# Designing a minibinder against a bacterial helix-turn-helix protein

A cysteine at the end of a helix is the landmark of this site on a bacterial helix-turn-helix domain-containing protein. Alanines and an isoleucine make the neighbouring surface nonpolar, with glutamates and loops around its edges.

Target sequence, possibly one domain of the protein: MAKQPIYLTKEEREFVENYAKNGSHNAHLITRAKILLTLDRTGKKDHMRISRTAERHDVSRNTVYNIIDDFHNSKDITEFLTRKKRETPPVPAKIDGEVEAHIIALACSEVPEGYSRWTVRLIAEKAVELKIIDSISYVSVHHILKKHNLSLI

Starting binder: SKKEELKAMAMRLKRMKKMRKRLKRIIKKYKSKKVKRLLRRHLKKLEKKMKALKKAYKAKKAQ

A model of the two together, with the target as the first chain:
């Protein structure tokens, strides 16, 4: 996906700045607004690189790329900030005890053919493939394994 | 070779023994009966595979 520059109008920038100042908003959305302000090229000769932006705001590079895509795909700044799809949030499904048990069972099973060992990423991938859960991050798999003192062989 | 195949079976069984031990430990820590039952189902499947592998090992060694 090609990186497209972000240029905020004066009105958009003022709205986003005011949004980021309001501590009553979700911390996630405040961070999202601050990243957009960092990426705004209006009135600047230079722009901050994606990796530096991610580091500055303590997020993944993927998060920064997604914000860029979301901005360009949103009809206006209000839609971008509020994420009007609250009925189907992009947040992964909650991990209950049954899902956790299936993840543990995977980690205690033989490695799939063609692989030399389990990794947290491979377990996450197989959990989705086997329909244990709709989606799961490798960080979540890591936390489950650590919770049970389960190192991968 | 026969010797290499037997070694591979033994290594596989050793890994399965580690998996069994870990699974038993984790089952003990869970409070939920539903979760314990699920994990015991997996433990039973693992033990069945281990028994089959031990049998295959003995048969191959006897050749």
């Amino acid at each position: 996906m090609a990186k497209q520059p972000i240029y905020l109008t004066k009105e958009e920038r003022e709205f986003v700045e005011n949004y980021a100042k309001n501590g009553s908003h979700n911390a996630h959305l405040i961070t999202r607004a601050k990243i957009l302000l960092t990426l705004d090229r209006t009135g600047k000769k230079d722009h901050m690189r994606i990796s530096r932006t991610a580091e500055r705001h303590d997020v993944s590079r993927n998060t920064v790329y997604n914000i860029i895509d979301d901005f360009h795909n949103s009809k206006d700044i209000t839609e971008f900030l509020t994420r009007k799809k609250r009925e189907t949030p992009p947040v992964p499904a909650k991990i209950d005890g049954e899902v956790e048990a299936h993840i543990i069972a995977l980690a205690c099973s033989e490695v799939p053919e063609g692989y030399s060992r389990w990794t947290v990423r491979l377990i996450a991938e197989k959990a989705v493939e086997l329909k244990i859960i709709d989606s799961i991050s490798y960080v979540s798999v890591h936390h489950i394994l650590k919770k049970h003192n389960l190192s991968l062989i | 070779s026969k010797k290499e195949e037997l070694k591979a079976m033994a290594m596989r069984l050793k890994r399965m023994k580690k998996m069994r031990k870990r699974l038993k430990r984790i089952i003990k820590k869970y409070k939920s009966k539903k979760v314990k039952r699920l994990l015991r189902r997996h433990l039973k499947k693992l033990e069945k595979k281990m028994k089959a592998l031990k049998k295959a090992y003995k048969a191959k060694k006897a050749q």

Binder positions run up to 63, and every residue mentioned from Gly97 onward belongs to the target, including that cysteine, Cys108. Each mutant is built from and compared with the best design so far, called the reference. All structures and binding changes here are computational predictions, with no measurement to confirm them.

## Both helices of the binder

The first mutant is Lys18→Asp + Arg22→Ile + Leu23→Ile, all in helix 1. Lys18 grazes Ile153, and Leu23 brushes Ile104 and Cys108, while Arg22 lies against Leu150 and Ile153 and hydrogen-bonds to Ser151. The combination is predicted to impair binding. Asp18 finds no lasting partner, Ile23 meets Cys108, and Ile22 keeps only Leu150. Losing the bonds to Ser151 may contribute, since isoleucine has no polar group to offer.

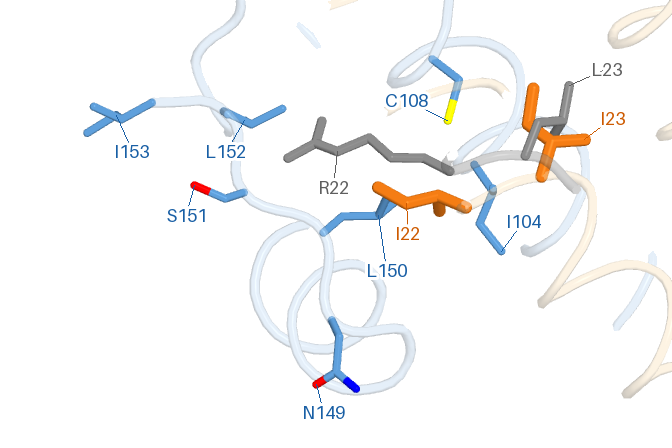
Arg22→Ile and Leu23→Ile near Cys108, Leu150 and Ser151, with old side chains gray, new ones orange and target residues blue. Throughout, dashed lines are the polar contacts of just the one model drawn; the text counts only contacts that most of the models share.

Arg22→Lys + Ile26→Asn + His42→Leu alters the same arginine, an isoleucine nestled against Ile104, His148 and Leu150, and a histidine resting on Ala105. This is predicted to be strongly deleterious. No reliable binding arrangement emerges. A polar amide in the greasy surroundings of position 26 is one plausible cause.

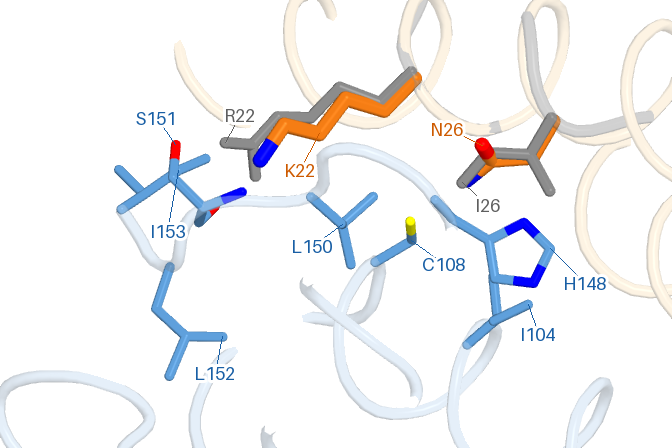
Arg22→Lys and Ile26→Asn near Ile104, Leu150 and Ser151, overlaid on the reference pose.

In helix 2, Leu38→Phe + Leu46→Phe enlarges one leucine that covers Ala101 and His102 and another that just reaches Cys108. The pair is predicted to impair binding severely. The binder's placement becomes uncertain, so contacts cannot show which ring is responsible, or whether both are.

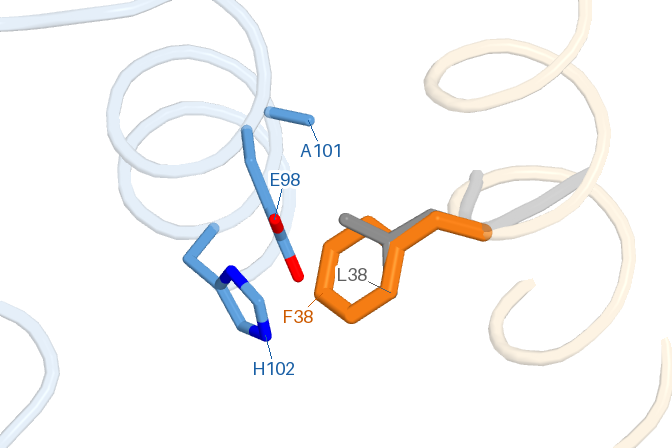
Leu38→Phe beside Glu98, Ala101 and His102, overlaid on the reference pose.

Met19→His + Lys34→Gly + Leu39→Ala replaces a methionine lying on Cys108 and Ser109, a lysine salt-bridged to Glu98, and a leucine touching Ala101. Together they are predicted to be very harmful. The model offers no trustworthy complex. Glycine may loosen helix 2 and alanine may leave a gap, but the effects cannot be separated.

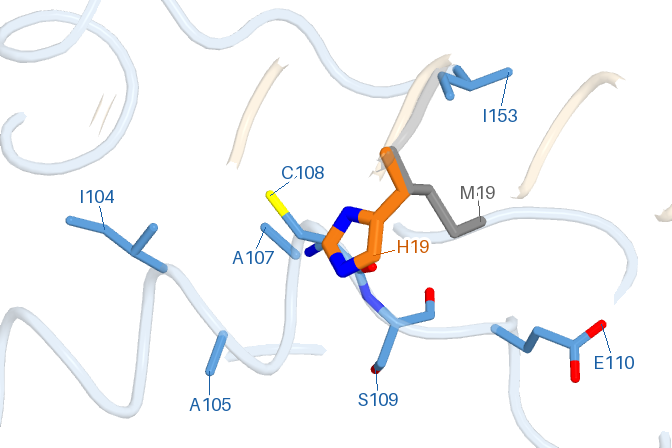
Met19→His near Cys108, Ser109 and Glu110, overlaid on the reference pose.

## The Ser151 loop and the Cys108 shoulder

Arg22→Gln changes only the residue that spans Leu150, Ser151 and Ile153. It is predicted to improve binding greatly, and this mutant becomes the reference. Gln22 lies against Leu150 and Ser151 and retains the hydrogen bond to the Ser151 backbone. A shorter, neutral side chain probably makes that bond without having to accommodate a charge beside nonpolar residues.

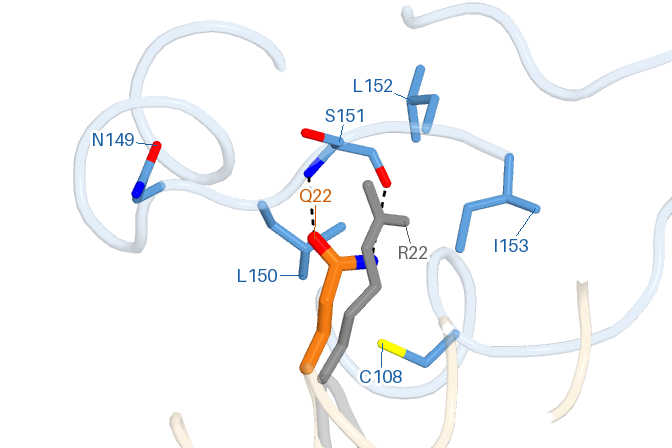
Arg22→Gln among Leu150, Ser151 and Ile153.

One turn away, Lys18→His replaces a lysine that now leans on Ile153. The swap is predicted to be neutral and is not kept. His18 holds on to Ile153 and adds a hydrogen bond to Ser151, while Met19 loses Ser109. An added hydrogen bond need not pay, perhaps because water already satisfies both partners.

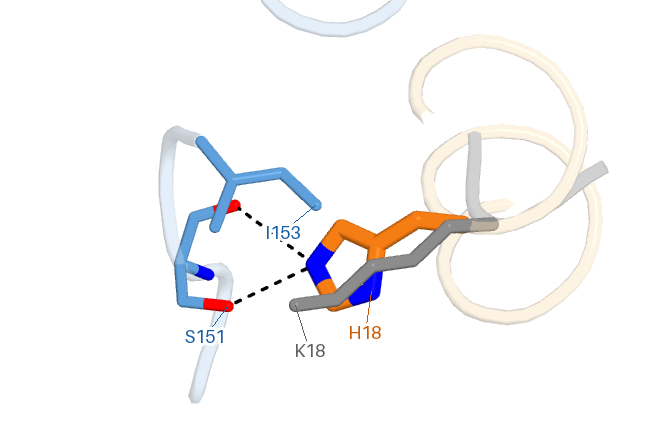
Lys18→His next to Ser151 and Ile153.

Met19→Ile puts a branched side chain where methionine reaches across Cys108 and Ser109. This is predicted to be harmful. Ile19 touches Cys108 alone, and both Arg12 and Met16 lose their packing against Glu110. Branching next to the backbone may keep helix 1 from settling onto this loop.

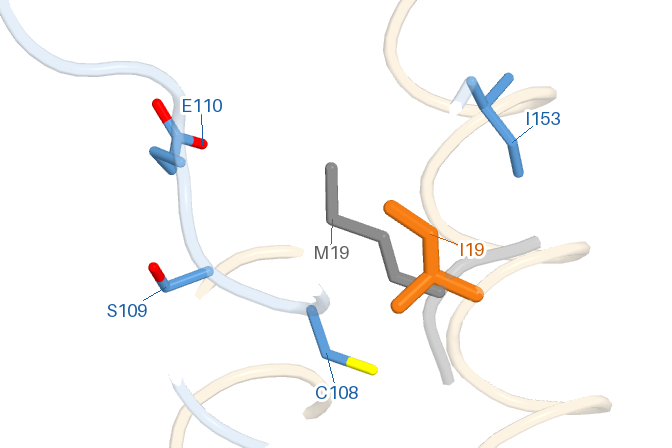
Met19→Ile beside Cys108, Ser109 and Glu110.

Arg12→Lys + Met16→Lys + Leu39→Phe involves two residues resting on Glu110, with Arg12 also forming a salt bridge, and a leucine against Ala101 and Ile104. The result is predicted to be highly deleterious. Lys12 disengages, Lys16 takes over the salt bridge, and Phe39 extends to Ala105. Meanwhile Tyr30 loses Ile104 and its bond to His148, so the new contacts may come at the expense of fit elsewhere.

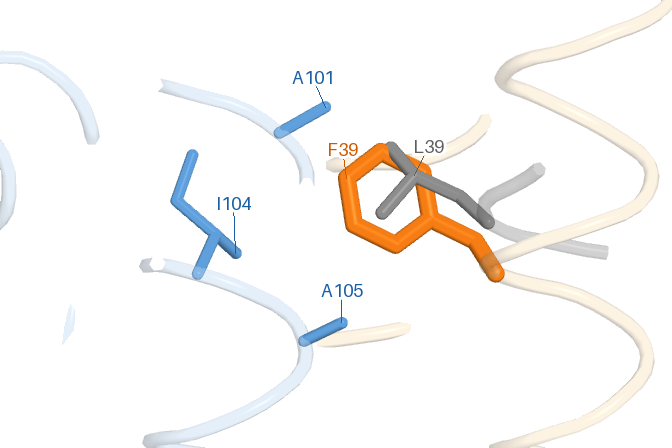
Leu39→Phe over Ala101, Ile104 and Ala105.

## Around Ile104, His148 and Cys108

Tyr30, in the binder's connecting loop, covers Ile104 and His148 and hydrogen-bonds to Glu100 and His148. Tyr30→Phe removes its hydroxyl. The swap is predicted to be harmless but offers no gain, so tyrosine stays. Phe30 preserves the packing without the hydrogen bonds, suggesting that the ring does most of the work.

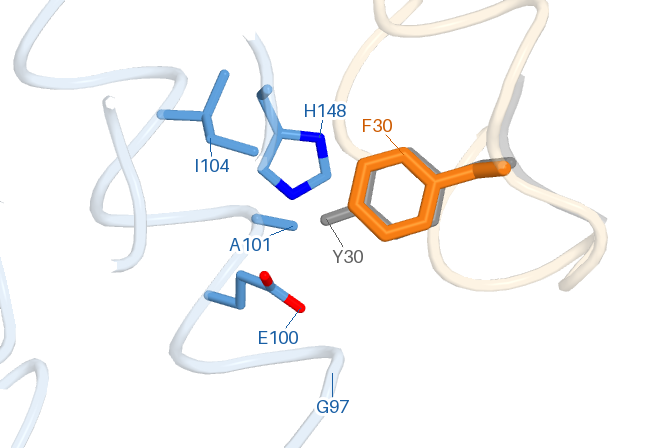
Tyr30→Phe near Glu100, Ile104 and His148.

Ile26→Arg introduces a charge where isoleucine fits against Ile104, His148 and Leu150. It is predicted to impair binding drastically. The binder no longer docks convincingly. This single swap suggests that the patch needs a compact hydrophobic partner, consistent with the earlier mutant containing Asn26.

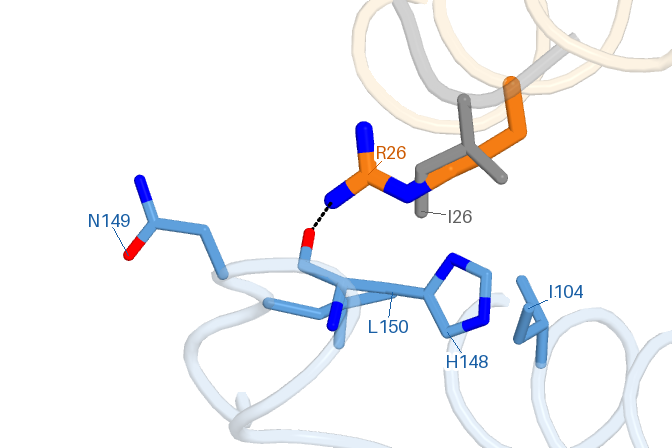
Ile26→Arg among Ile104, His148 and Leu150.

In Met16→Glu + Leu23→Tyr, the outgoing methionine touches Glu110 and the leucine touches Cys108. The pair is predicted to be very harmful. With no dependable model of the complex, two explanations remain open: Glu16 could repel Glu110, and tyrosine could be too bulky for position 23.

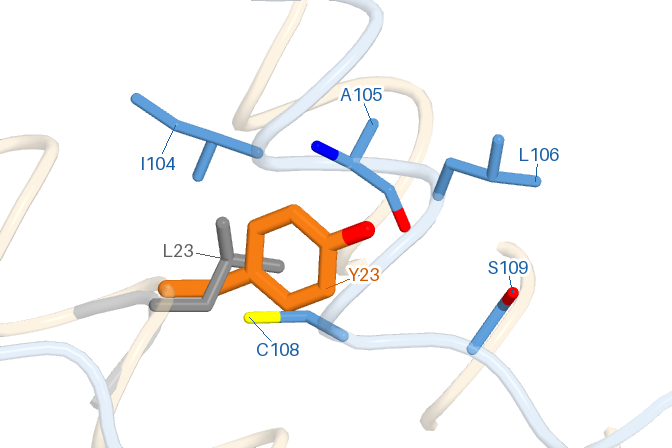
Leu23→Tyr near Ile104, Ala105 and Cys108, overlaid on the reference pose.

Met19→Gln + Ile26→Val + Lys34→His changes the contacts with Cys108 and Ser109, the Ile104 patch, and Glu98, respectively. This mutant is predicted to be deleterious. Gln19 hydrogen-bonds to the backbones of Ala107 and Ser109, but Val26 no longer reaches His148 and His34 gives up the salt bridge. Those losses may outweigh the new bonds.

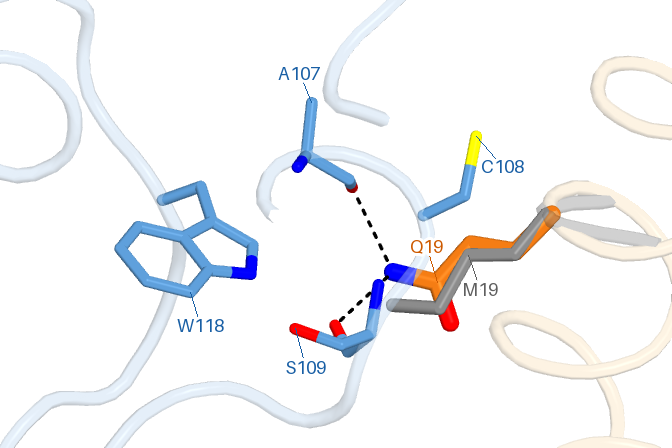
Met19→Gln near Ala107, Cys108 and Ser109, with the old binder overlaid on the new pose.

Arg25→Thr shortens a side chain that hydrogen-bonds to the backbones of His148 and Asn149. The swap is predicted to impair binding. Thr25 makes no persistent target contact, probably because it lacks the reach to donate to those carbonyls.

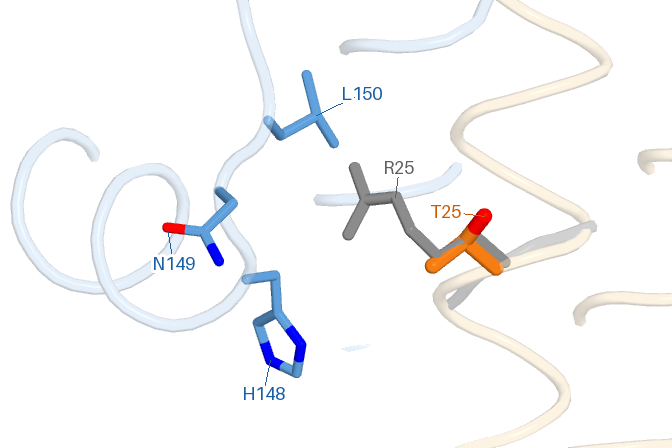
Arg25→Thr opposite His148, Asn149 and Leu150.

## From the Glu110 loop to the alanine surface

Lys18→His + Met19→Asn + His42→Phe replaces the lysine on Ile153, the methionine on Cys108 and Ser109, and a histidine that sits on Ala105 and bonds to the Ala105 and Cys108 backbones. The trio is predicted to be beneficial and becomes the reference. His18 hydrogen-bonds to Ser151, Asn19 bonds to the Cys108 backbone, and Phe42 covers His102 and Ala105. Arg15 also gains bonds to the Ser116 and Ile153 backbones. His18 alone was predicted to be neutral, so the benefit probably involves the other swaps or their cooperation.

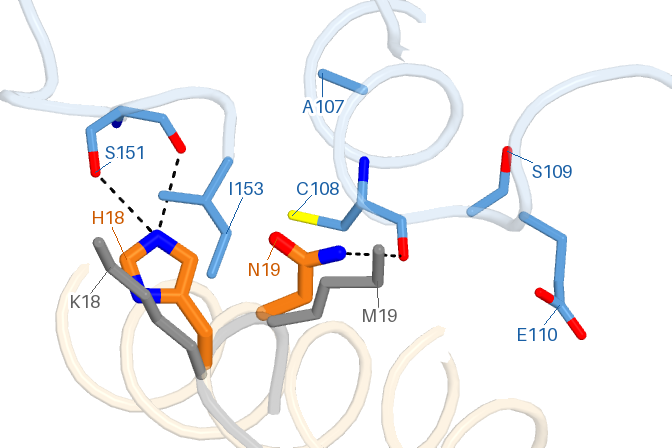
Met19→Asn and Lys18→His near Cys108, Ser151 and Ile153.

Arg12→Ser + Asn19→Val + Tyr30→Lys removes the Glu110 salt bridge, the amide bonded to Cys108, and the ring that lies on His148 and bonds to Glu100. This is predicted to impair binding severely. No credible pose remains, and with separate parts of the interface changed together, no single swap can be blamed.

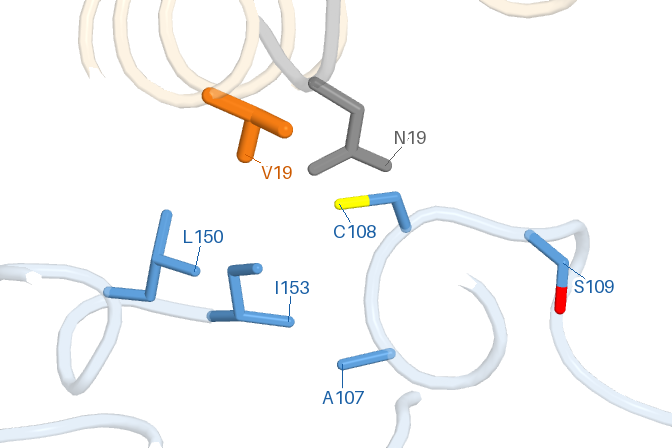
Asn19→Val beside Ala107, Cys108 and Ser109.

Arg12→Asn + Arg25→Tyr replaces the arginine paired with Glu110 and the one bonded to His148 and Asn149. The mutant is predicted to be strongly deleterious. Neither new residue holds a target contact, and Arg15 loses its backbone bonds. His18 and Asn19 find new ones, which apparently cannot replace these long-reaching anchors.

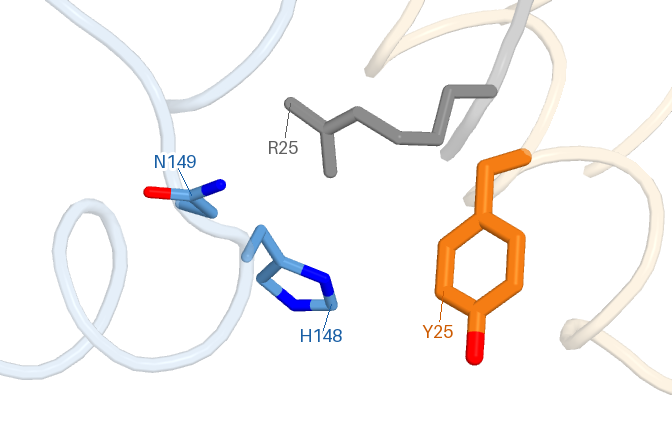
Arg25→Tyr opposite His148 and Asn149.

Asn19→Thr exchanges the amide that touches and hydrogen-bonds to Cys108 for another small polar group. It is predicted to be very harmful. Thr19 still touches Cys108 but loses the bond, while Arg15 and His18 lose backbone bonds to Ile153 and Ser151. Polarity alone seems insufficient: threonine, like isoleucine and valine, branches next to the backbone, a shape that may fit poorly here.

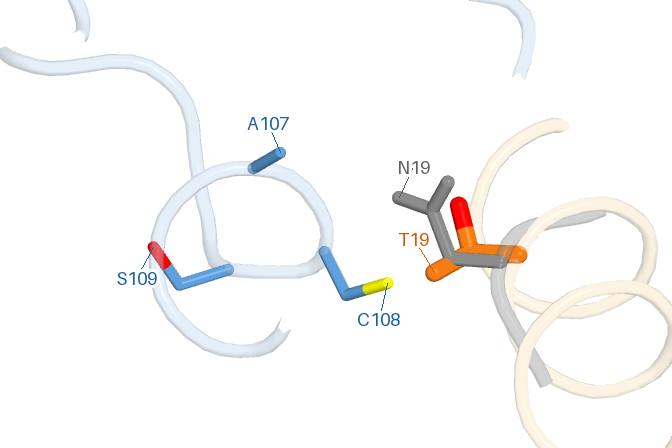
Asn19→Thr beside Ala107, Cys108 and Ser109.

Arg15→Met + Leu38→Tyr alters the arginine bonded to the Ser116 and Ile153 backbones and the leucine on Ala101 and His102. The pair is predicted to impair binding greatly. The binder shifts, with Met15 merely resting on Ile153, Tyr38 lying on His102 and Ala105, and the Arg12 salt bridge broken. Either the missing arginine bonds or the added phenol could drive the move.

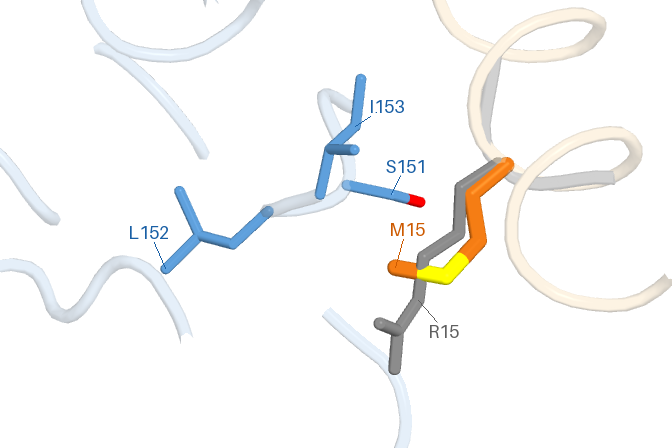
Arg15→Met near Ser151, Leu152 and Ile153, with the old binder overlaid on the new pose.

Tyr30→Phe + Leu38→Phe changes the tyrosine at Glu100 and His148 along with that same leucine on Ala101 and His102. The combination is predicted to be helpful and is carried forward. Phe30 covers Ile104 and His148, Phe38 extends its contacts to Ala105, and Phe42 trades His102 for Cys108 and Ser109. Broader nonpolar coverage is a likely reason, though neither swap is isolated in this background. The earlier poor prediction for Phe38 may therefore reflect its partner Phe46 or the different reference.

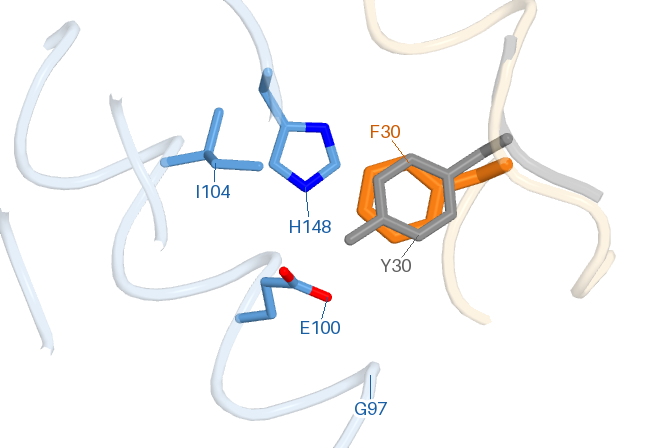
Tyr30→Phe near Glu100, Ile104 and His148.

## The resulting interface

The best design overall carries Lys18→His + Met19→Asn + Arg22→Gln + Tyr30→Phe + Leu38→Phe + His42→Phe. It is predicted to bind far better than the start, and its interface is modelled with confidence.

Final binder: SKKEELKAMAMRLKRMKHNRKQLKRIIKKFKSKKVKRFLRRFLKKLEKKMKALKKAYKAKKAQ

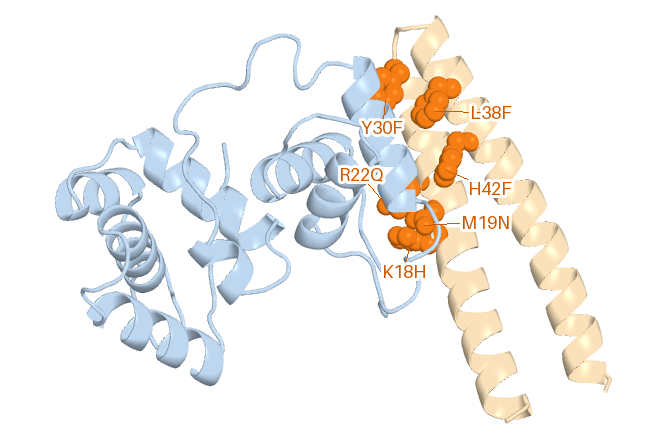
The final complex, with the target pale blue, the binder pale orange and side chains that differ from the start as orange spheres.

The predictions favor a hydrophobic centre. Binder Ile26 fits against Ile104, His148 and Leu150, beside an aromatic ring at position 30 whose hydroxyl is dispensable. Phenylalanines at 38 and 42 cover the surface from Ala101 to Cys108, where alanines leave room for rings, although their support comes only from combined swaps. Leucines remain at 23 and 39.

Around that centre, the predictions favor side chains that can hydrogen-bond to the target's backbone: Gln22 to Ser151, the clearest single gain, Asn19 to Cys108, and Arg25 to His148 and Asn149. His18 and Arg15 extend this network, while Arg12 and Lys34 pair with Glu110 and Glu98, though their individual worth is less certain.

The predictions argue against a charge at position 26, isoleucine or threonine at 19, and a short side chain at 25. They also caution against counting on a new contact that disturbs the fit of its neighbours.